# Changes to a nanobody modelled against ferredoxin

Target, ferredoxin (possibly one domain of it): MSHENYQSIIETLHECMSTCNHCYDACLKEDNVKMMAQCIRLDRECADICAYLEQALGRGTPFVPELAQVCADICEACGTECKKHDHDHCQKCAEVCFKCAEECKKLAS

Starting nanobody, numbered sequentially along the chain: QVQLVESGGGLVQAGGSLRLSCAASESLSSILWMGWFRQAPGPEREFVATIDLDDGDTYYRNSVKGRFTISRDNAKNTVYLQMNNMKPEDTAVYYCAATAKDSSGRYYGPTYWGQGTQVTVSS

The two are predicted to dock like this:
Amino acid sequence: MSHENYQSIIETLHECMSTCNHCYDACLKEDNVKMMAQCIRLDRECADICAYLEQALGRGTPFVPELAQVCADICEACGTECKKHDHDHCQKCAEVCFKCAEECKKLAS
Amino acid sequence: QVQLVESGGGLVQAGGSLRLSCAASESLSSILWMGWFRQAPGPEREFVATIDLDDGDTYYRNSVKGRFTISRDNAKNTVYLQMNNMKPEDTAVYYCAATAKDSSGRYYGPTYWGQGTQVTVSS
Repeated sequence: MSHENYQSIIETLHECMSTCNHCYDACLKEDNVKMMAQCIRLDRECADICAYLEQALGRGTPFVPELAQVCADICEACGTECKKHDHDHCQKCAEVCFKCAEECKKLAS
Repeated sequence: QVQLVESGGGLVQAGGSLRLSCAASESLSSILWMGWFRQAPGPEREFVATIDLDDGDTYYRNSVKGRFTISRDNAKNTVYLQMNNMKPEDTAVYYCAATAKDSSGRYYGPTYWGQGTQVTVSS
């Protein structure tokens, strides 16, 4: 077990978690919160799975391919929804989520 | 898959009124919500008004409440934006936007966009 093998992905997961949590909060402040509902839901899902995977990697989980695939799927869904919204916080969240999904796909393979 | 065509834009004097129309290529019953966004020179595109096509609930940007009214005509597959007491800051390209229903019932962001119609308010 070597956490150095995961250091790059752990940094990406942490950035994604932080960005999705910020986007979550910013979406709740928009004039039309109902339109942001799916973005809010996916921000929470994405932040939670990224935080969990970071912790699991640090503990030497035997379930890396499975957890990474779920994380990649959720990050892809979050990025896809956030990209639809012309707010700075959504566009930045989409960018980070797609980067995270790509890194998680490499980890899952 | 859903095509949206706006009409009704033009030039209006401050304090005047315009009505925008957005015709959908499909029945409004297959659409989750429709609405209007606008993009002024310089500023980013902003939400103006939406109508939920299941329950009829409407949502407005705070700066247009009381002046703008969104409505629908199911028979014509059309949503309208009645803009009253118009101000120079309402000058923008107005875009119709929508998203279709899916089986989840979840409220997604805009998927379909019209090409836009210019609205200019002169003083």

All structures and changes in binding described here were computed, not measured.

(1) The first variant combined Y59V in CDR2 with G109L in CDR3. Binder Y59 had packed against target N32 and K34, and the G109 backbone had hydrogen-bonded to target E81. In this binder, the pair was predicted to reduce binding sharply, so the starting design remained the current lead. No reliable complex emerged. Valine may have covered too little surface, or leucine may have crowded the backbone bond.

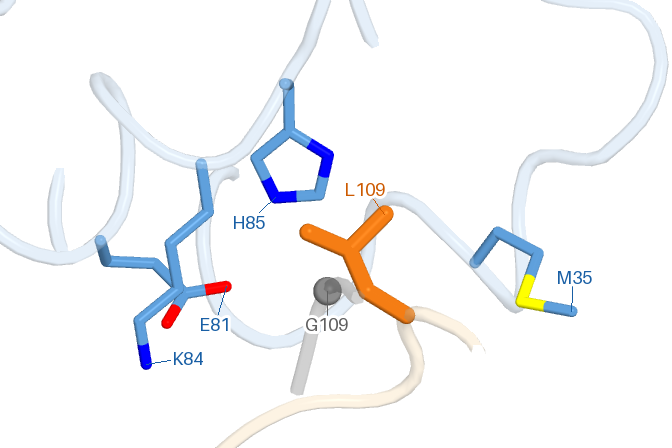
G109L near target M35, E81, K84 and H85, with the old residue in gray, the new in orange and the target's in blue. Here and below, any dashes link polar atoms that lie close in one sampled model; the description keeps to bonds found in a majority of the models.

(2) Y59M was paired with R106F. Binder Y59 had rested on target N32 and K34, while R106 in CDR3 had lain against target Q38 and the similarly charged R41. Predicted affinity fell far below that of the current lead. The variant could not be placed with confidence, so any relief of charge repulsion could not be separated from the loss of the tyrosine ring.

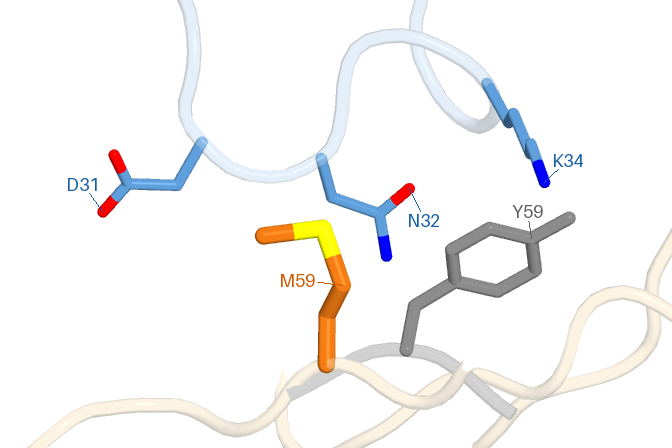
Y59M beside target D31, N32 and K34.

(3) Y108T and T111D were made together in CDR3, where Y108 had packed against target Q38 and T111 had only grazed target K84. Modelled binding was essentially unaffected, and the pair was not kept. T108 contacted target Q38 and E81, and D111 formed a salt bridge with target K84, but binder R45 lost its bridge to target D86. Gains and losses may have cancelled.

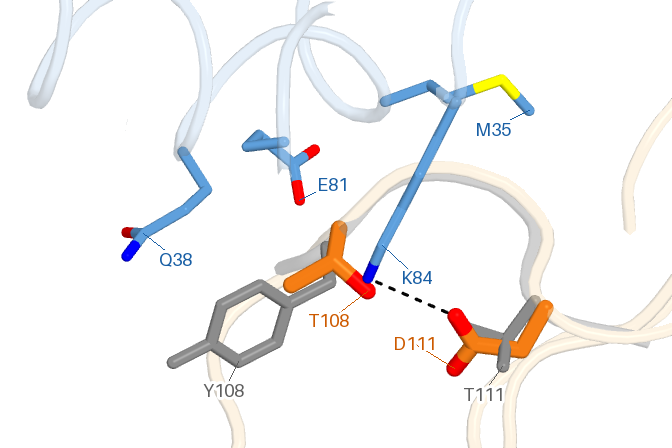
Y108T and T111D with target M35, Q38, E81 and K84.

(4) Y107L replaced a CDR3 tyrosine that had lain against target K34 and M35. With this change in place, the binder was expected to bind less well, and the current lead stood. Leucine reached the same two residues, but the salt bridge from binder R45 to target D86 disappeared. The smaller side chain may have altered how the binder sat.

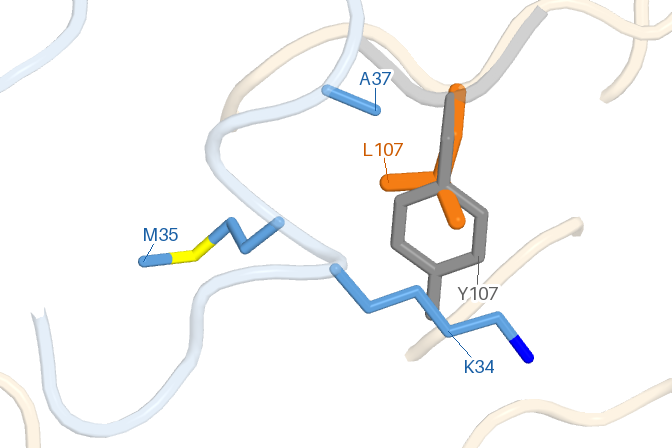
Y107L beside target K34, M35 and A37.

(5) D52E in CDR2 accompanied P110T in CDR3. D52 had formed a salt bridge with target K34, and P110 had brushed target M35, K84 and H85. The two changes greatly reduced predicted binding and were dropped. No dependable pose was found. Glutamate preserved the charge, so its extra length or the loss of proline was the likelier cause.

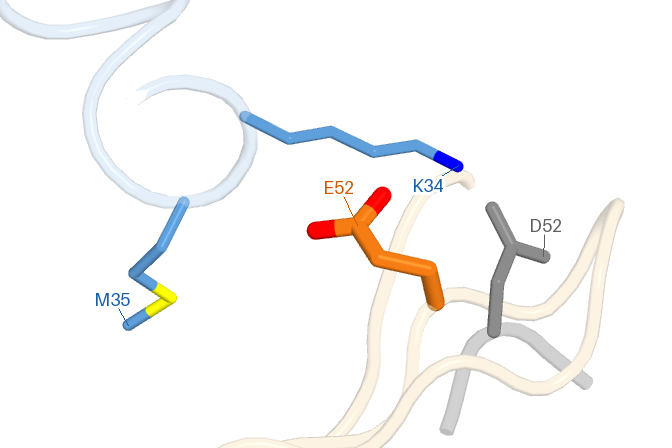
D52E near target K34 and M35.

(6) P110S altered only the binder proline, which had made slight contact with target M35, K84 and H85. Computed affinity decreased steeply relative to the current lead. The bound arrangement became uncertain. Such light contacts hardly explained the loss, suggesting that the proline ring, which restricts the backbone, helped shape CDR3.

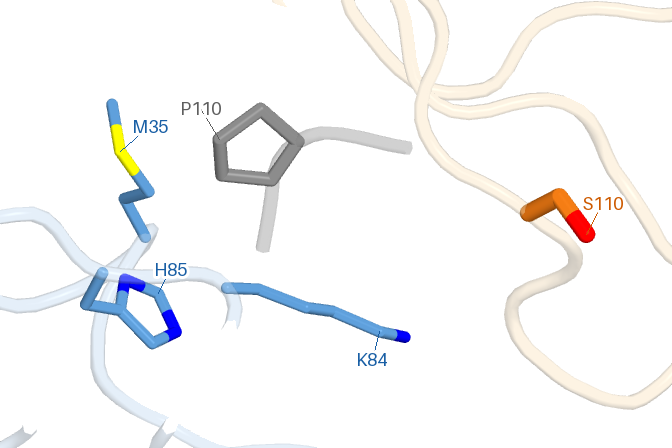
P110S overlaid on the earlier pose, with target M35, K84 and H85.

(7) P110T was next made alone, at the same position bordering target M35, K84 and H85. Predicted binding suffered badly. The variant had no well-defined pose. This change was therefore sufficient to produce a loss like that of variant 5, leaving the effect of D52E unknown.

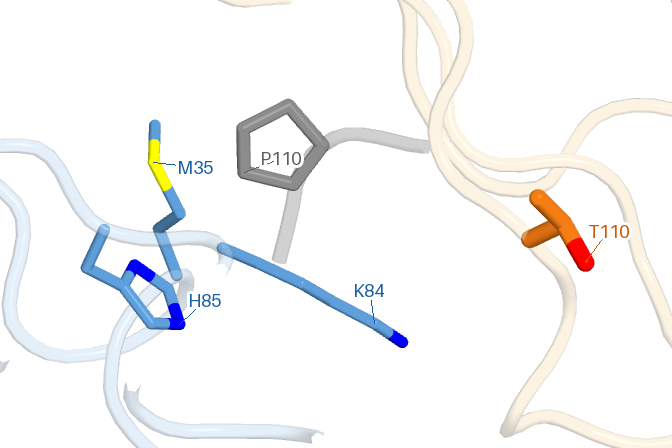
P110T overlaid on the earlier pose, with target M35, K84 and H85.

(8) P110I put a branched hydrocarbon side chain where proline had skimmed target M35, K84 and H85. With isoleucine in place, the binder was expected to bind far worse, and P110 was retained. Again no reliable complex formed. Polar and nonpolar replacements had fared alike, pointing to backbone geometry as the proline's likely contribution.

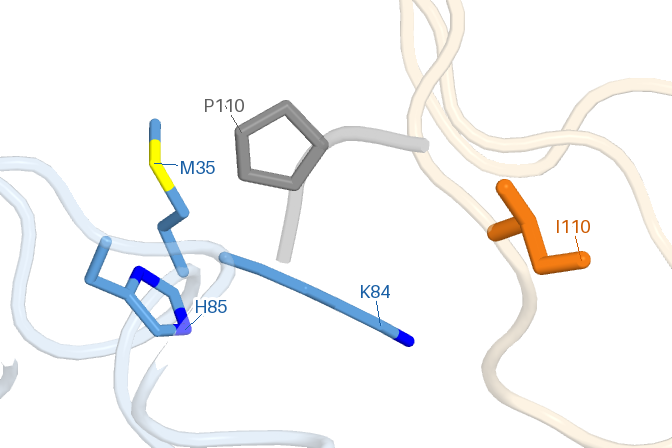
P110I overlaid on the earlier pose, with target M35, K84 and H85.

(9) Y108R was combined with T111V. Binder Y108 had contacted target Q38, and T111 had scarcely reached target K84. In this binder, the pair strongly reduced modelled binding and was discarded. New contacts could not be assigned. Arginine may have brought unfavorable positive charge near target K84, although neither change was tested alone.

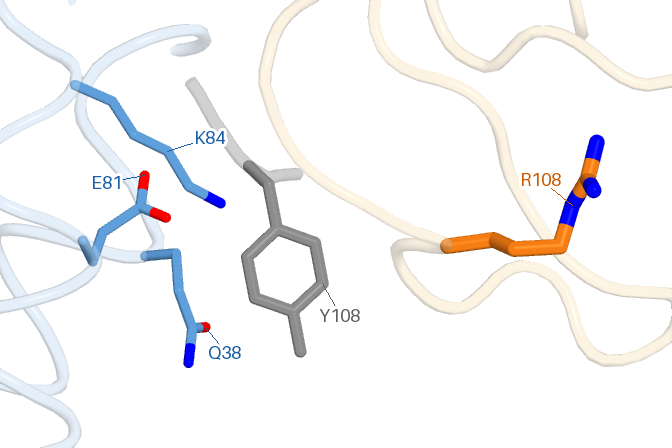
Y108R overlaid on the earlier pose, with target Q38, E81 and K84.

(10) R106D and G109Q were introduced together. Binder R106 had lain against target Q38 and R41, and the G109 backbone had bonded to target E81. Predicted affinity dropped far beneath that of the current lead. No trustworthy pose was obtained. Aspartate could in principle complement target R41, but a side chain at binder position 109 may have disrupted the loop.

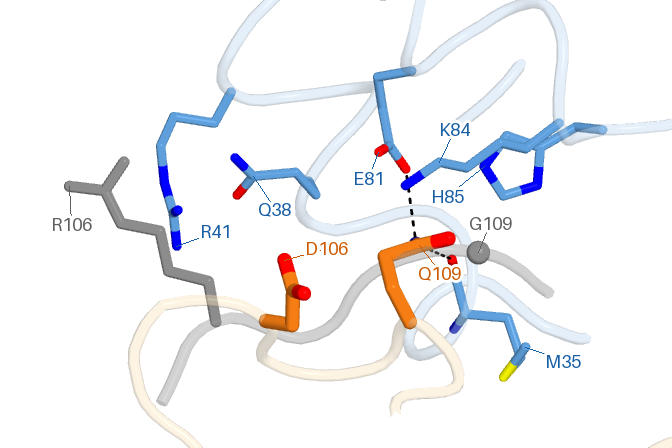
G109Q and R106D with target M35, Q38, R41, E81, K84 and H85.

(11) R106K was paired with Y108R. Both original binder residues had touched target Q38, and R106 had also lain close to target R41. Computed binding suffered heavily, and the starting design stayed the current lead. The variant's placement was unresolved. Lysine kept a positive charge at position 106, and the additional one from Y108R, shared with variant 9, may have been poorly tolerated.

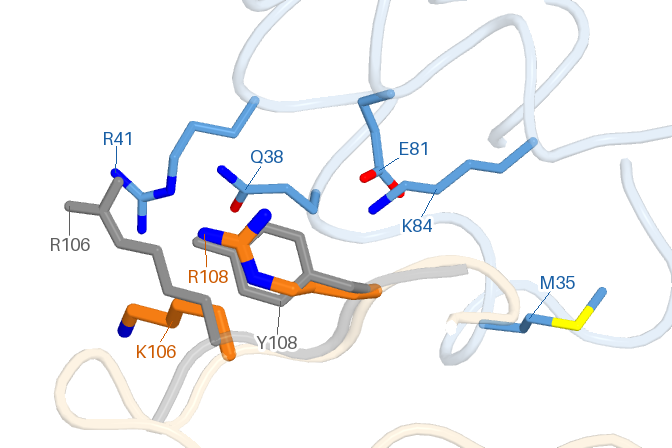
Y108R and R106K with target M35, Q38, R41, E81 and K84.

(12) T111D was made alone, replacing the binder threonine at the edge of target K84. With aspartate in place, the binder was expected to bind better, and this variant became the current lead. D111 formed a salt bridge with K84, probably helping by turning a marginal contact into a charge pair. Comparison with variant 3 suggested that Y108T had offset this benefit.

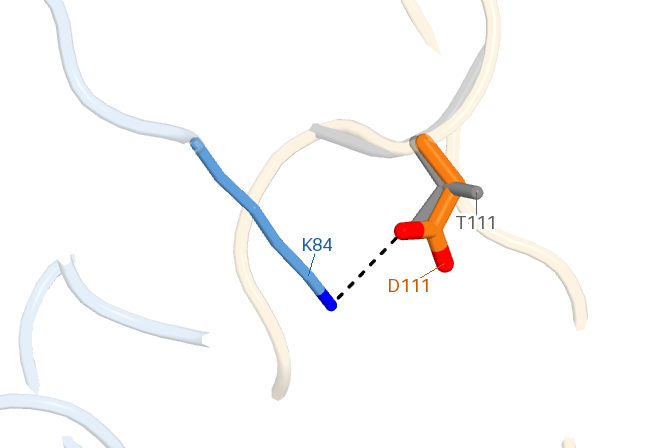
T111D beside target K84.

(13) Y108F and G109F were added to the D111 design. There, Y108 had packed against target Q38 and E81, and the G109 backbone had bonded to that same glutamate. The pair was predicted to reduce binding severely and was not kept. No reliable pose remained. Every variant replacing G109 had lost heavily, consistent with a need for glycine, though each carried a second change.

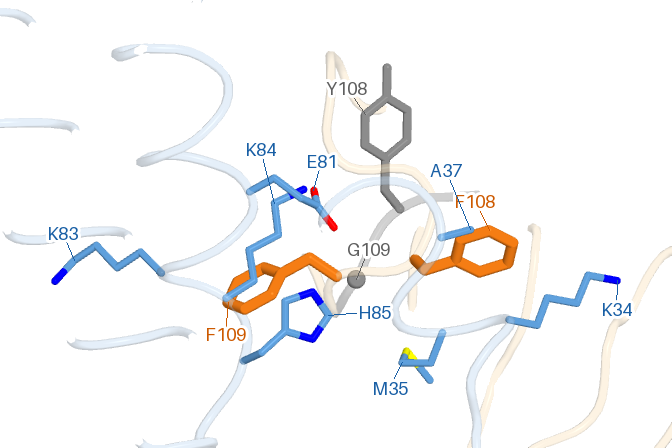
Y108F and G109F overlaid on the earlier pose, with target K34, M35, A37, E81, K83, K84 and H85.

(14) Y59L and Y107I exchanged two binder tyrosines for aliphatic residues. Y59 had rested on target N32 and K34, and Y107 on target K34 and M35. Modelled affinity decreased greatly relative to the current lead. The complex was too uncertain to interpret, but removing both rings around target K34 may have loosened the packing there.

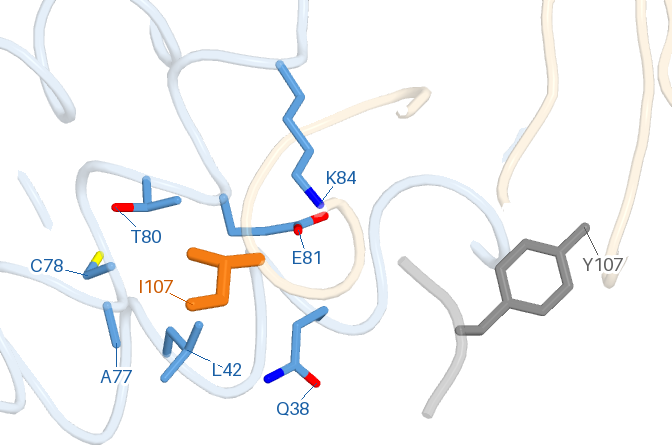
Y107I overlaid on the earlier pose, with target Q38, L42, A77, C78, T80, E81 and K84.

(15) Y107L was repeated, now on the D111 design, where the tyrosine still lay against target K34 and M35. Predicted binding suffered markedly, and the current lead was unchanged. Unlike variant 4, this one had no dependable pose. Both results suggested that leucine was a poor substitute for the ring in these designs.

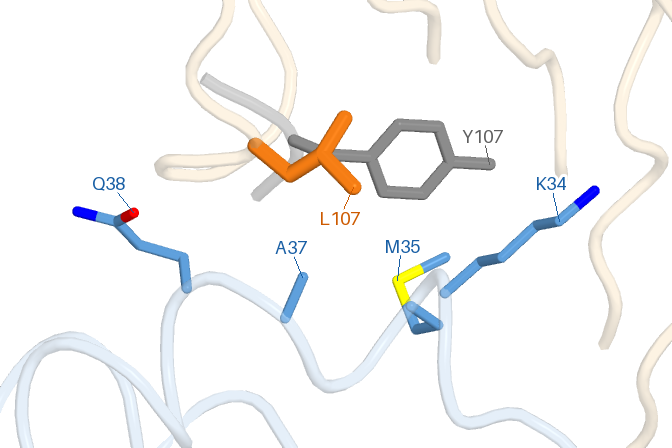
Y107L with target K34, M35, A37 and Q38.

(16) I31S in CDR1 was combined with T99G in CDR3. Neither original residue had made a steady contact with the target. With both changes in place, the binder was expected to bind better, and the variant became the current lead. The new residues also lacked steady contacts, but the interface shifted elsewhere. Binder R45 gained a backbone hydrogen bond to target D86, binder R61 a salt bridge with target D31, and binder R106 contact with target A37. Binder T50 lost its hydrogen bond to target N32, and binder D52 its bridge to target K34. The smaller residues may have let the loops settle differently, though neither could be credited alone.

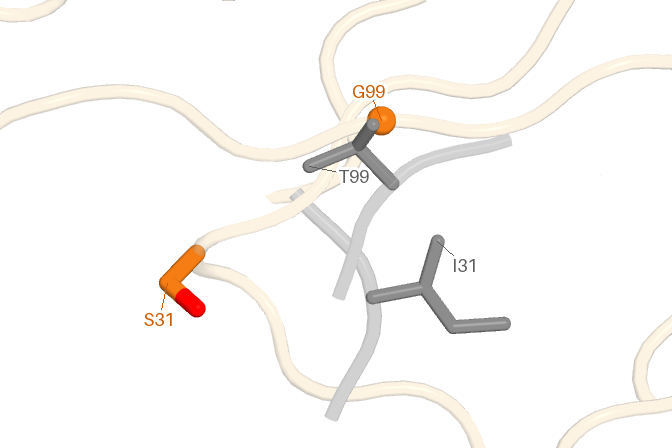
I31S and T99G, with the old binder overlaid on the new pose and no target residue near enough to draw.

(17) Y59F was paired with D102S in CDR3. In the current lead, Y59 had only brushed target N32, whereas D102 had formed a salt bridge with target R41. In this binder, the pair reduced predicted binding and was dropped. F59 packed against target N32, and S102 merely grazed target Q38. Binder D57 gained a salt bridge with target K34, and binder R106 a hydrogen bond to target Q38. Losing the charge partner of target R41 probably outweighed these gains, although the changes were not separated.

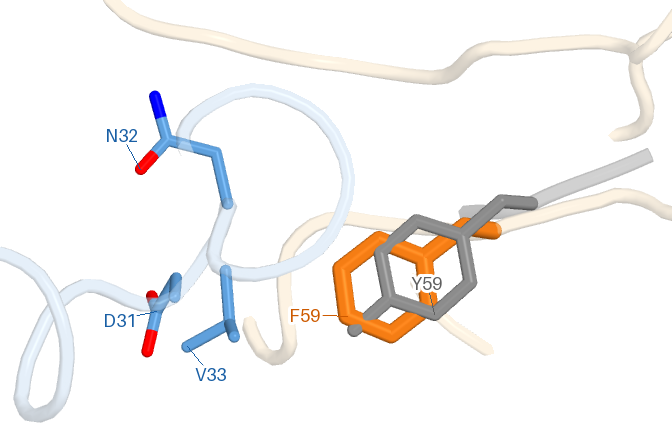
Y59F beside target D31, N32 and V33.

(18) R106L and Y107L were made together. Binder R106 had contacted target A37 and the like-charged R41, while Y107 had packed against target K34 and M35 and shared a backbone-to-backbone hydrogen bond with target Q38. Predicted affinity increased relative to the current lead, and both changes were kept. L107 preserved the tyrosine's contacts, and L106 touched target A37 and made a backbone hydrogen bond to target Q38. Binder F47 gained contact with target M35, and binder D57 a salt bridge with target K34. Relief of repulsion near target R41 plausibly helped. Because Y107L alone had been unfavorable twice, its acceptance here may have depended on L106 or on the changes from variant 16.

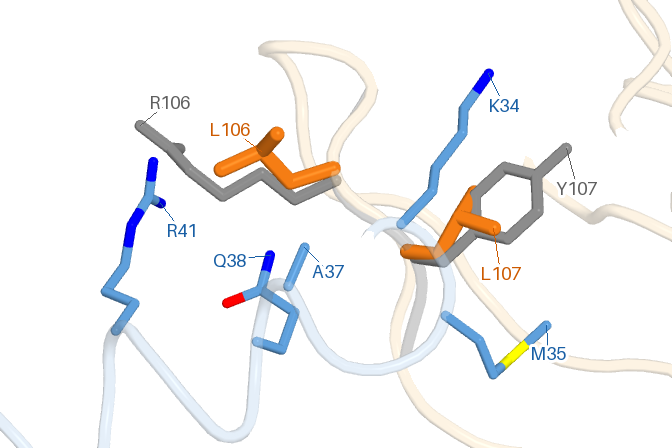
Y107L and R106L with target K34, M35, A37, Q38 and R41.

The best design overall carried I31S, T99G, R106L, Y107L and T111D. It was predicted to bind far better than the starting nanobody, and its interface was modelled with confidence.

Final sequence: QVQLVESGGGLVQAGGSLRLSCAASESLSSSLWMGWFRQAPGPEREFVATIDLDDGDTYYRNSVKGRFTISRDNAKNTVYLQMNNMKPEDTAVYYCAAGAKDSSGLLYGPDYWGQGTQVTVSS

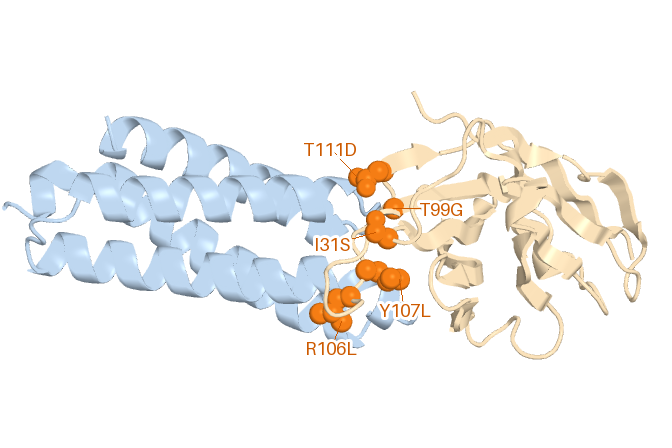
The final complex, with the target in pale blue, the binder in pale orange and side chains differing from the start as orange spheres.

The predictions favored a binder that surrounded target M35 with aromatic or aliphatic side chains, here W33, F37, F47 and L107, with binder Y59 against target K34 and binder L106 against target A37. Around this patch they favored complementary charges. Acidic binder residues D57, D102 and D111 met target K34, R41 and K84, respectively, and basic binder residues R45 and R61 met target D86 and D31. Of these, only D111 was shown to help by a single change. Binder E44 and N62 added hydrogen bonds to target H87 and D31.

The predictions also favored a CDR3 whose backbone could bond to target Q38 and E81, with tyrosine at 108, glycine at 109 and proline at 110, together with the pair of small residues at binder positions 31 and 99. They argued most clearly against replacing P110. Paired changes gave less certain warnings against a side chain at 109, arginine at 108, a nonaromatic residue at 59 and loss of the acid at 102. Leucine at 107 was favored only alongside L106 in the design that already carried S31 and G99.